Scientist: The target is a DUF6883 domain-containing protein.

Target sequence: MKIPNNNLSFVADNKITEYLLSDIHEIGKHKADFFKRFGFDLSDVETFKYSLIQHSIDRDIEETKDSDFGIKYELKCEIKTPDDRNPCIVTVWIVENGQEEPKLVTAYPAK

Starting binder: HLSRKQRKKAKKFSKRMFKKYKKAQGGEKLKNNVVDLDRKLMLEFLAAVAKEFGLKSLDSEVDKLMLYDYHEIHISEDDMKSLVRALVRKHQ

Backbone model:
Amino acid sequence: MKIPNNNLSFVADNKITEYLLSDIHEIGKHKADFFKRFGFDLSDVETFKYSLIQHSIDRDIEETKDSDFGIKYELKCEIKTPDDRNPCIVTVWIVENGQEEPKLVTAYPAK
Amino acid sequence: HLSRKQRKKAKKFSKRMFKKYKKAQGGEKLKNNVVDLDRKLMLEFLAAVAKEFGLKSLDSEVDKLMLYDYHEIHISEDDMKSLVRALVRKHQ
Repeated sequence: MKIPNNNLSFVADNKITEYLLSDIHEIGKHKADFFKRFGFDLSDVETFKYSLIQHSIDRDIEETKDSDFGIKYELKCEIKTPDDRNPCIVTVWIVENGQEEPKLVTAYPAK
Repeated sequence: HLSRKQRKKAKKFSKRMFKKYKKAQGGEKLKNNVVDLDRKLMLEFLAAVAKEFGLKSLDSEVDKLMLYDYHEIHISEDDMKSLVRALVRKHQ
């Protein structure tokens, strides 16, 4: 089963530049180390953005969590990467109360 | 730089805080062993770090950690330990 409205999935550019591919963010830098090993880079934010959006379109819901702010969806597994190794990751999306679009919360290796 | 004693304290503190948030967010149900910190919980966490390590307020760090559209940061116990060590190193 797919997340709702995944044709509207949204990834903020600064989530990539300041967190998921950042060498500076104290928490995000460990995630950036992972994604950079598979060929993502800050010189091409659009490629990472589209891979994350495509993950939201292609992958099934692994878990759904309610929150005070909306419904969170965890999706697994393979993400398309530039080096074609396509590792298993989790992407987390929120559809906020009263909104339509899934917004990327985070992404991380599945193990 | 951190002393051996400070590193041990950071590890123990981080384990305690992670267990607290894990219990509040589903406990054994959390298969990936990560927790979510929203802005309110991050401020609570930073206050706890400041108190534990005798630091002045860490509230200025929240905007560096919690980006504008971030409702939650998804964080492992190891990441929490690294964050605590970085904050203590910077603010001691």

Colleague: All structures and binding effects here are predicted by computation, not measured in a laboratory.

Scientist: The first candidate changes binder aspartate 38 to asparagine, at a loop position with no lasting target contact. What happens?

Colleague: Predicted affinity is about the same, so the starting design remains the running best. Asn38 also forms no stable contact, which probably explains why losing the charge matters little.

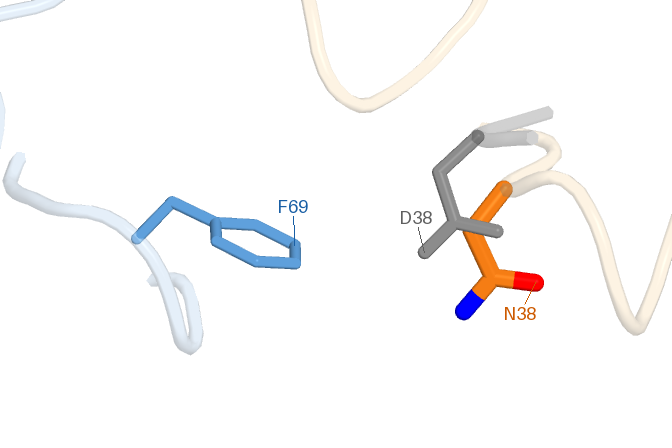
Binder aspartate 38 to asparagine, with the old side chain gray, the new one orange and target Phe69 blue. Each close-up shows one of several predicted models, with close polar atoms joined by dashes; the discussion ignores those that don't recur across predictions.

Scientist: What about binder leucine 65 to phenylalanine together with histidine 71 to tyrosine? Leu65, in helix 3, rests against target Ile27 and makes a backbone hydrogen bond to target His25. The loop residue His71 touches and hydrogen-bonds to target Glu96.

Colleague: The pair is expected to hurt and is dropped. Phe65 trades both contacts for target Glu26, while Tyr71 keeps the hydrogen bond and adds target Phe69 and Ile94. The losses at 65 may outweigh those gains, but neither mutation is isolated.

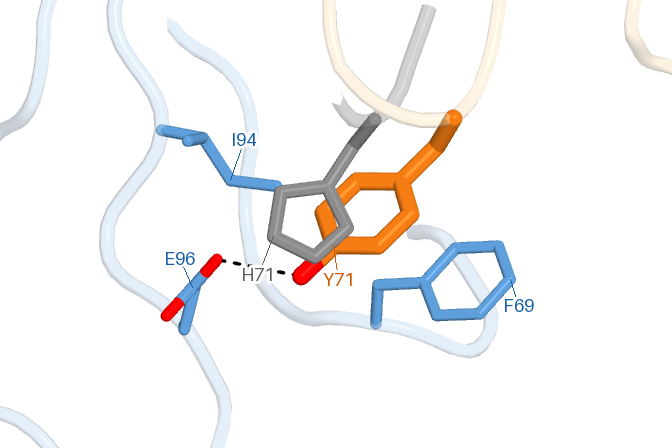
Binder histidine 71 to tyrosine, with target Phe69, Ile94 and Glu96.

Scientist: Binder Tyr70, in a loop, lies against target Lys15. How does tyrosine 70 to tryptophan fare?

Colleague: It is predicted to be severely damaging, so Tyr70 stays. No reliable bound arrangement emerges. The larger double ring may not fit, though there are no dependable contacts to confirm that.

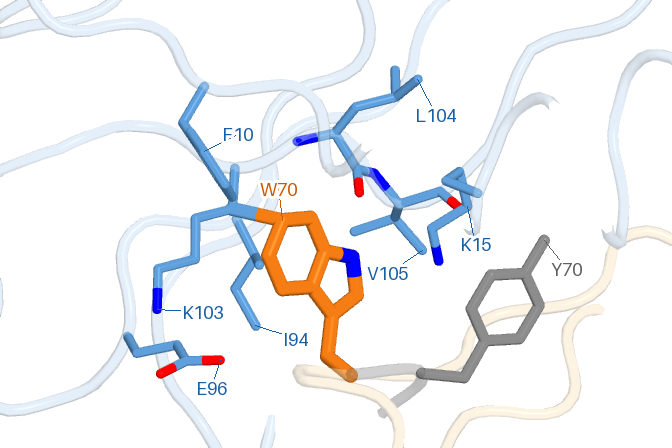
Binder tyrosine 70 to tryptophan, with target residues including Lys15, Leu104 and Val105.

Scientist: And tyrosine 70 to methionine, replacing that same ring beside target Lys15?

Colleague: Predicted affinity increases, making this the running best. Met70 settles against target Tyr19 instead. Its flexible, nonpolar chain probably adapts to that aromatic surface better than a rigid ring does.

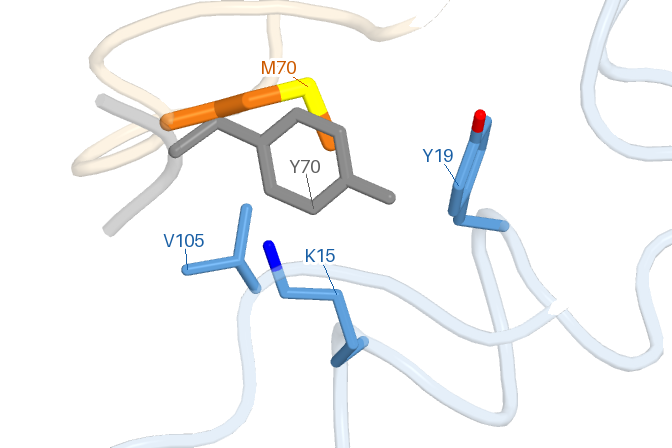
Binder tyrosine 70 to methionine, with target Lys15, Tyr19 and Val105.

Scientist: With Met70 in place, what does binder leucine 65 to tyrosine do? The leucine contacts target His25 and Ile27.

Colleague: The modelled interaction gets weaker, and Leu65 is retained. Tyr65 keeps the backbone hydrogen bond and lies against target His25 and Glu26, but leaves Ile27. That lost hydrophobic contact is the likely cost.

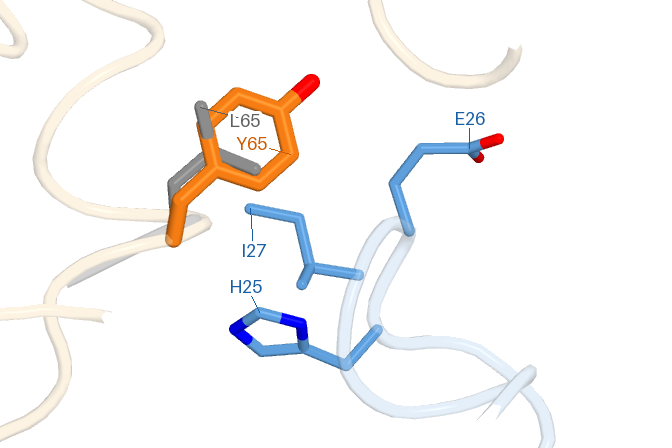
Binder leucine 65 to tyrosine, with target His25, Glu26 and Ile27.

Scientist: How about leucine 65 to methionine, starting from those same contacts?

Colleague: The predicted effect is negative, so leucine stays. Met65 preserves the backbone bond to target His25 but also loses Ile27. This suggests that leucine's branched shape matters, beyond simply being nonpolar.

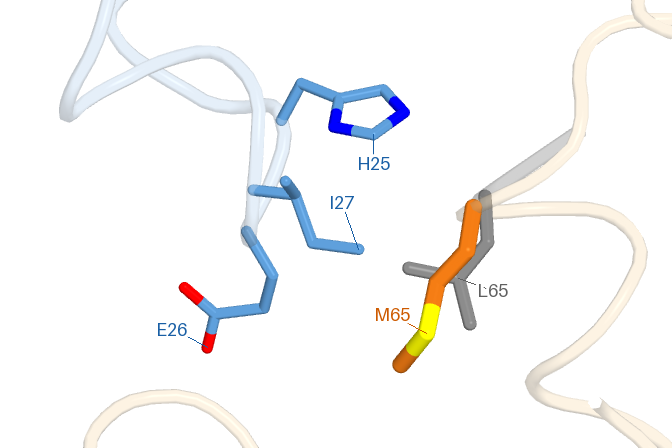
Binder leucine 65 to methionine, with target His25, Glu26 and Ile27.

Scientist: Binder Ala10, in helix 1, has no regular partner on the target. What comes of alanine 10 to isoleucine?

Colleague: It is predicted to be tolerated, without benefit, and is not kept. Ile10 finds no partner either, apparently lying too far from the interface.

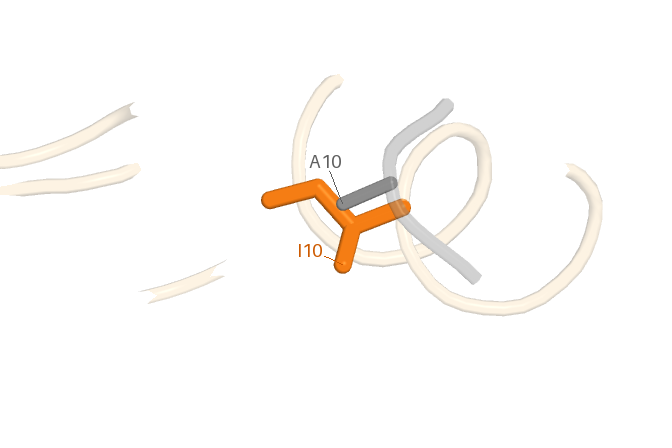
Binder alanine 10 to isoleucine, with no target residue near enough to show.

Scientist: In binder helix 4, a candidate combines aspartate 78 to tyrosine and aspartate 79 to glutamate. Asp78 has no persistent contact, and Asp79 touches target Ile27. What is the result?

Colleague: The modelled interaction gets much stronger, and both mutations join the running best. Tyr78 leans on target His30. Glu79 lies along target Ile27 and His30 and forms a salt bridge with target Lys31, plausibly because its extra carbon extends the charge's reach. Binder His74 also gains a backbone hydrogen bond to that lysine and contact with target Tyr108. This candidate alone cannot divide the credit.

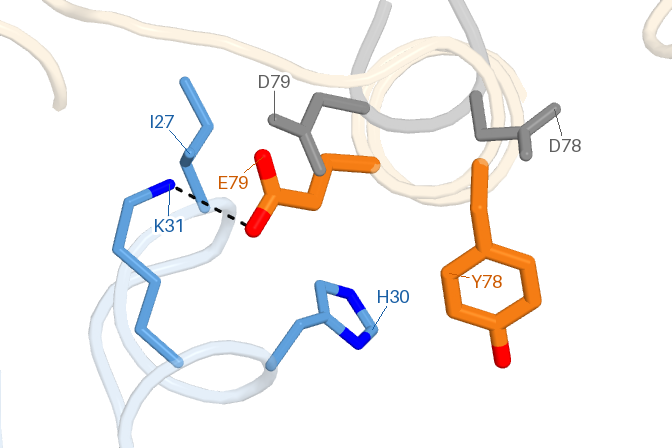
Binder aspartate 78 to tyrosine and aspartate 79 to glutamate, with target Ile27, His30 and Lys31.

Scientist: Binder Lys64, in helix 3, only grazes target His25. What about lysine 64 to serine?

Colleague: Predicted affinity hardly moves, so Lys64 stays. Ser64 makes a backbone hydrogen bond to target His25, but lysine does so in the starting design too, suggesting the side chain matters little.

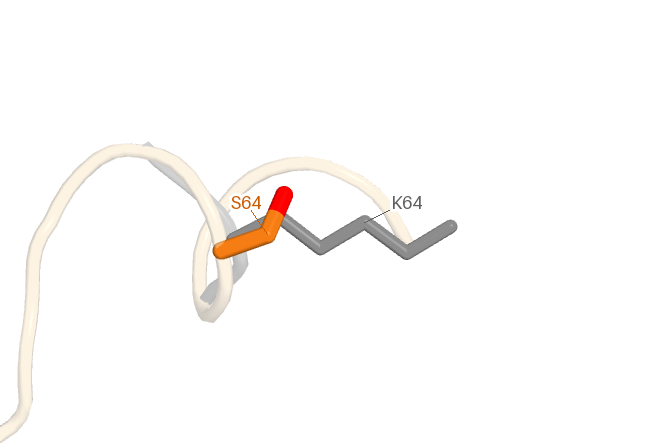
Binder lysine 64 to serine, with no target residue near enough to show.

Scientist: The binder's loop residue Glu72 lies against the target's Lys72 and forms a salt bridge with it. How does glutamate 72 to lysine do?

Colleague: It is expected to hurt badly and is discarded. The new lysine puts a positive charge close to the target's own, probably turning attraction into repulsion.

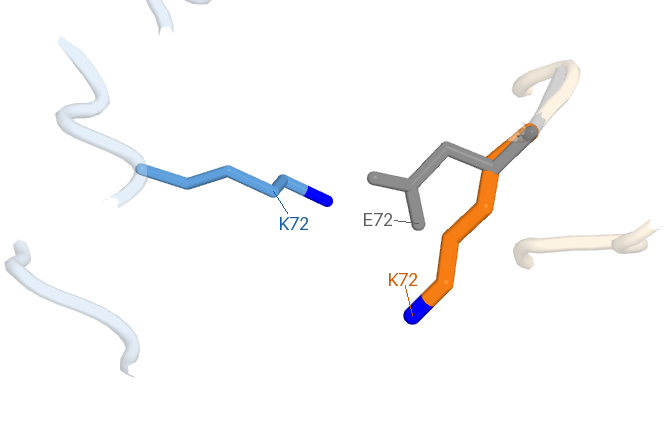
Binder glutamate 72 to lysine, with target Lys72.

Scientist: What about binder tyrosine 68 to proline plus isoleucine 73 to leucine? Tyr68, in a loop, brushes target Asn14, while Ile73, in strand 2, sits against target Tyr19 and Ile27.

Colleague: The predicted effect is neutral, and neither is carried forward. Pro68 has no lasting contact, and Leu73 keeps only target Tyr19. Binder Leu65 loses target Ile27, while binder Leu83 gains target Glu26. The contacts do not clearly explain why the losses cost so little.

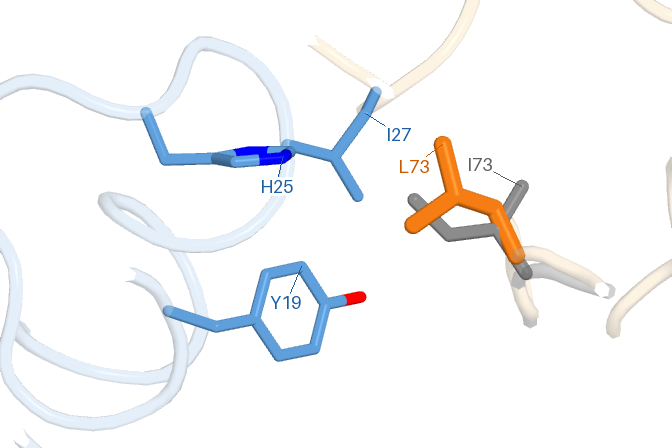
Binder isoleucine 73 to leucine, with target Tyr19, His25 and Ile27.

Scientist: And binder lysine 64 to histidine, where the lysine just skims target His25?

Colleague: Predicted affinity is essentially unchanged, and the running best stands. His64 makes the same glancing contact, consistent with a side chain that contributes little.

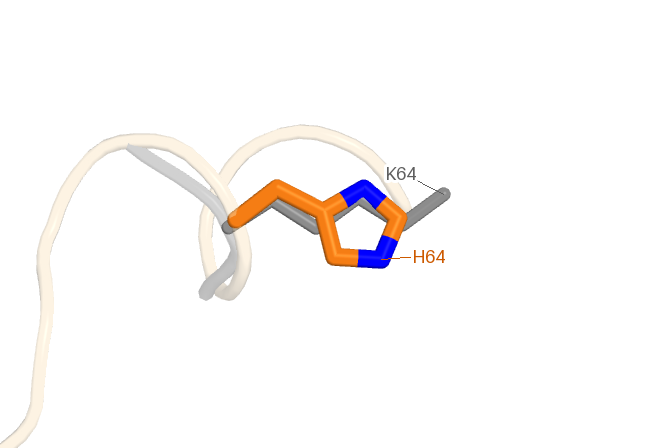
Binder lysine 64 to histidine, with no target residue near enough to show.

Scientist: Binder Ile73 touches target Tyr19 and Ile27. What does isoleucine 73 to valine do?

Colleague: It is predicted to be tolerated but no better, so Ile73 remains. The shorter Val73 keeps only target Ile27. New contacts elsewhere, including a hydrogen bond from binder Tyr68 to target Asn14, may compensate.

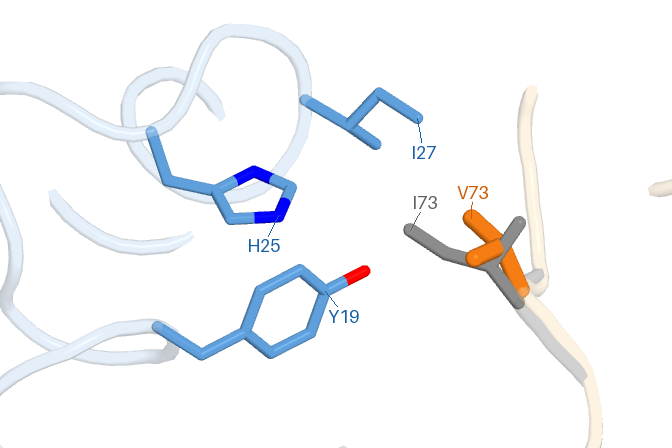
Binder isoleucine 73 to valine, with target Tyr19, His25 and Ile27.

Scientist: Binder Glu79 contacts target Ile27 and His30 and pairs with target Lys31. What follows from glutamate 79 to glutamine?

Colleague: Predicted affinity decreases sharply, so Glu79 stays. Gln79 still touches target His30 but loses Ile27 and the salt bridge. Glutamine is nearly the same size, which points to the missing negative charge.

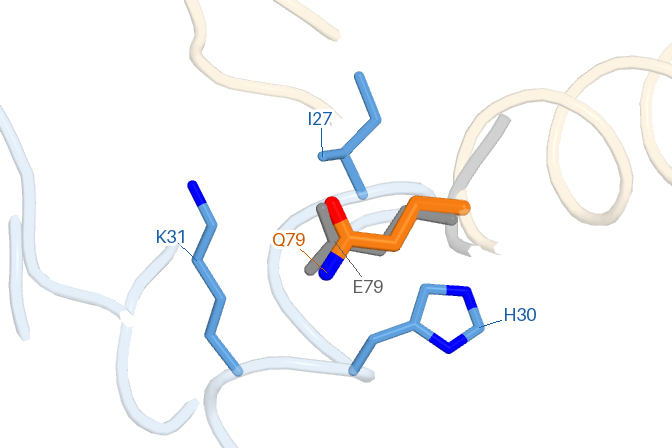
Binder glutamate 79 to glutamine, with target Ile27, His30 and Lys31.

Scientist: Binder Asp36, in strand 1, forms a salt bridge with target Lys72. What follows from aspartate 36 to isoleucine?

Colleague: It is predicted to be advantageous and becomes the running best. Ile36 only brushes target Lys65 and Lys72, so the contacts do not explain the gain. Isoleucine generally suits strands, and the bridge may be dispensable because binder Glu72 pairs with the same lysine.

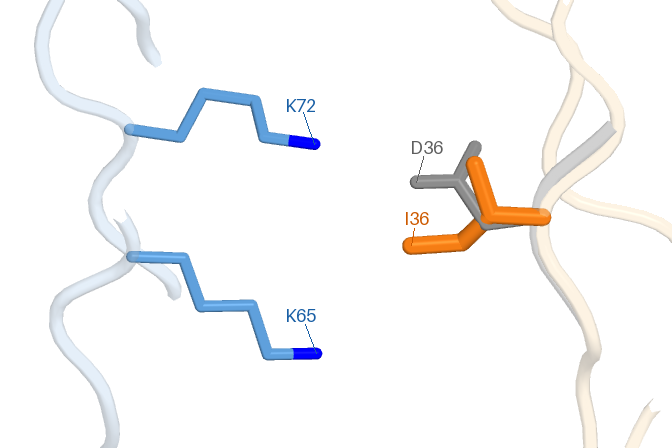
Binder aspartate 36 to isoleucine, with target Lys65 and Lys72.

Scientist: On that background, how does binder glutamate 79 to asparagine fare? The glutamate's partners are still target Ile27, His30 and Lys31.

Colleague: The predicted effect is strongly negative, and the mutation is dropped. Asn79 retains only target His30. Being shorter and neutral, it probably lacks both the reach and the charge this site favors.

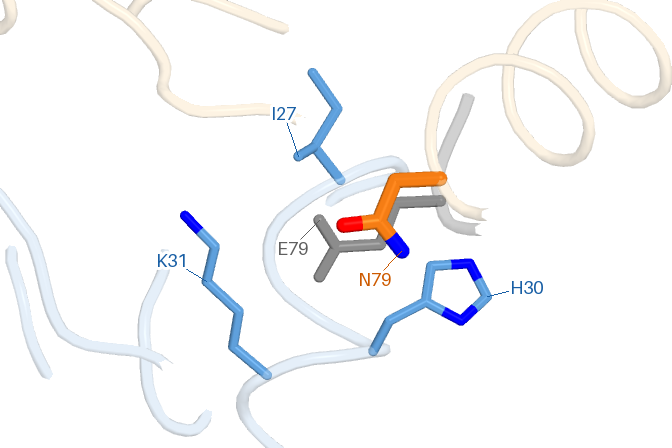
Binder glutamate 79 to asparagine, with target Ile27, His30 and Lys31.

Scientist: What about binder isoleucine 75 to valine with glutamate 79 to lysine? Ile75, in strand 2, rests on target Ile27, and Glu79 has the partners just described.

Colleague: Together they are predicted to be highly damaging, and neither is kept. The binder cannot be placed on the target with confidence. Repulsion between Lys79 and target Lys31 is plausible, but the smaller Val75 could also contribute.

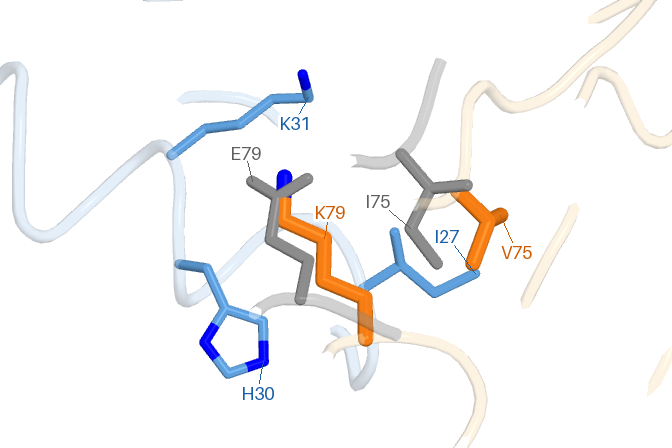
Binder isoleucine 75 to valine and glutamate 79 to lysine, with target Ile27, His30 and Lys31.

Scientist: And binder glutamate 79 to valine, at that same site beside target Ile27, His30 and Lys31?

Colleague: The modelled interaction gets much weaker, so glutamate remains. Val79 touches target Ile27 and His30, but the salt bridge disappears, as does binder His74's backbone bond to target Lys31. Nonpolar contact apparently cannot replace the charge pairing.

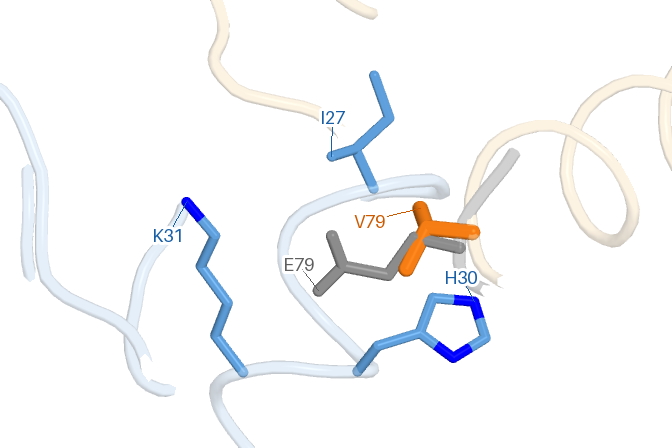
Binder glutamate 79 to valine, with target Ile27, His30 and Lys31.

Scientist: Binder Tyr78 leans on target His30. What does tyrosine 78 to phenylalanine do?

Colleague: The predicted effect is negligible, and Tyr78 stays. Phe78 makes the same contact, suggesting that the ring suffices without the hydroxyl.

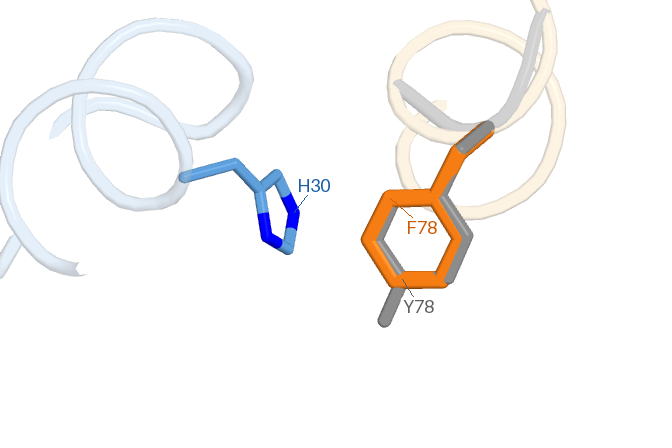
Binder tyrosine 78 to phenylalanine, with target His30.

Scientist: Which design is best overall?

Colleague: The one carrying Ile36, Met70, Tyr78 and Glu79. Its predicted binding is far stronger than the starting design's, and its interface is modelled with confidence.

Its sequence: HLSRKQRKKAKKFSKRMFKKYKKAQGGEKLKNNVVILDRKLMLEFLAAVAKEFGLKSLDSEVDKLMLYDMHEIHISEYEMKSLVRALVRKHQ

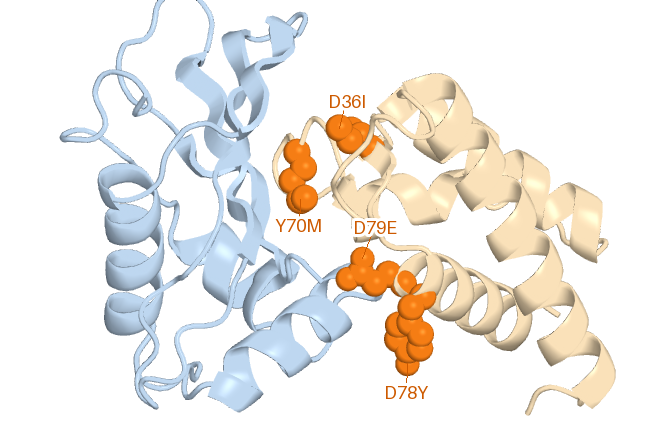
The whole final complex, with the target pale blue, the binder pale orange and side chains that differ from the start as orange spheres.

Scientist: So what does this target want from a binder?

Colleague: The predictions favor glutamate at binder positions 79 and 72, facing target Lys31 and Lys72 respectively. They also favor aliphatic side chains around two target residues: Ile27 is covered by binder Leu65, Ile73, Ile75 and Leu83, and Tyr19 by binder Met70 and Ile73. Position 73 accepts some variation, and either tyrosine or phenylalanine serves at 78, against target His30.

Binder Asn32, Val34 and His74 gather around target Tyr108, and binder Ser82 hydrogen-bonds to target His30, though no candidate tests these positions. Isoleucine is preferred to aspartate at binder position 36, while the mutations at 10, 38 and 64 make little predicted difference.

In the binder, the predictions argue against removing the charge at 79, reversing it at 72, placing tryptophan at 70, or replacing Leu65 with methionine or an aromatic ring.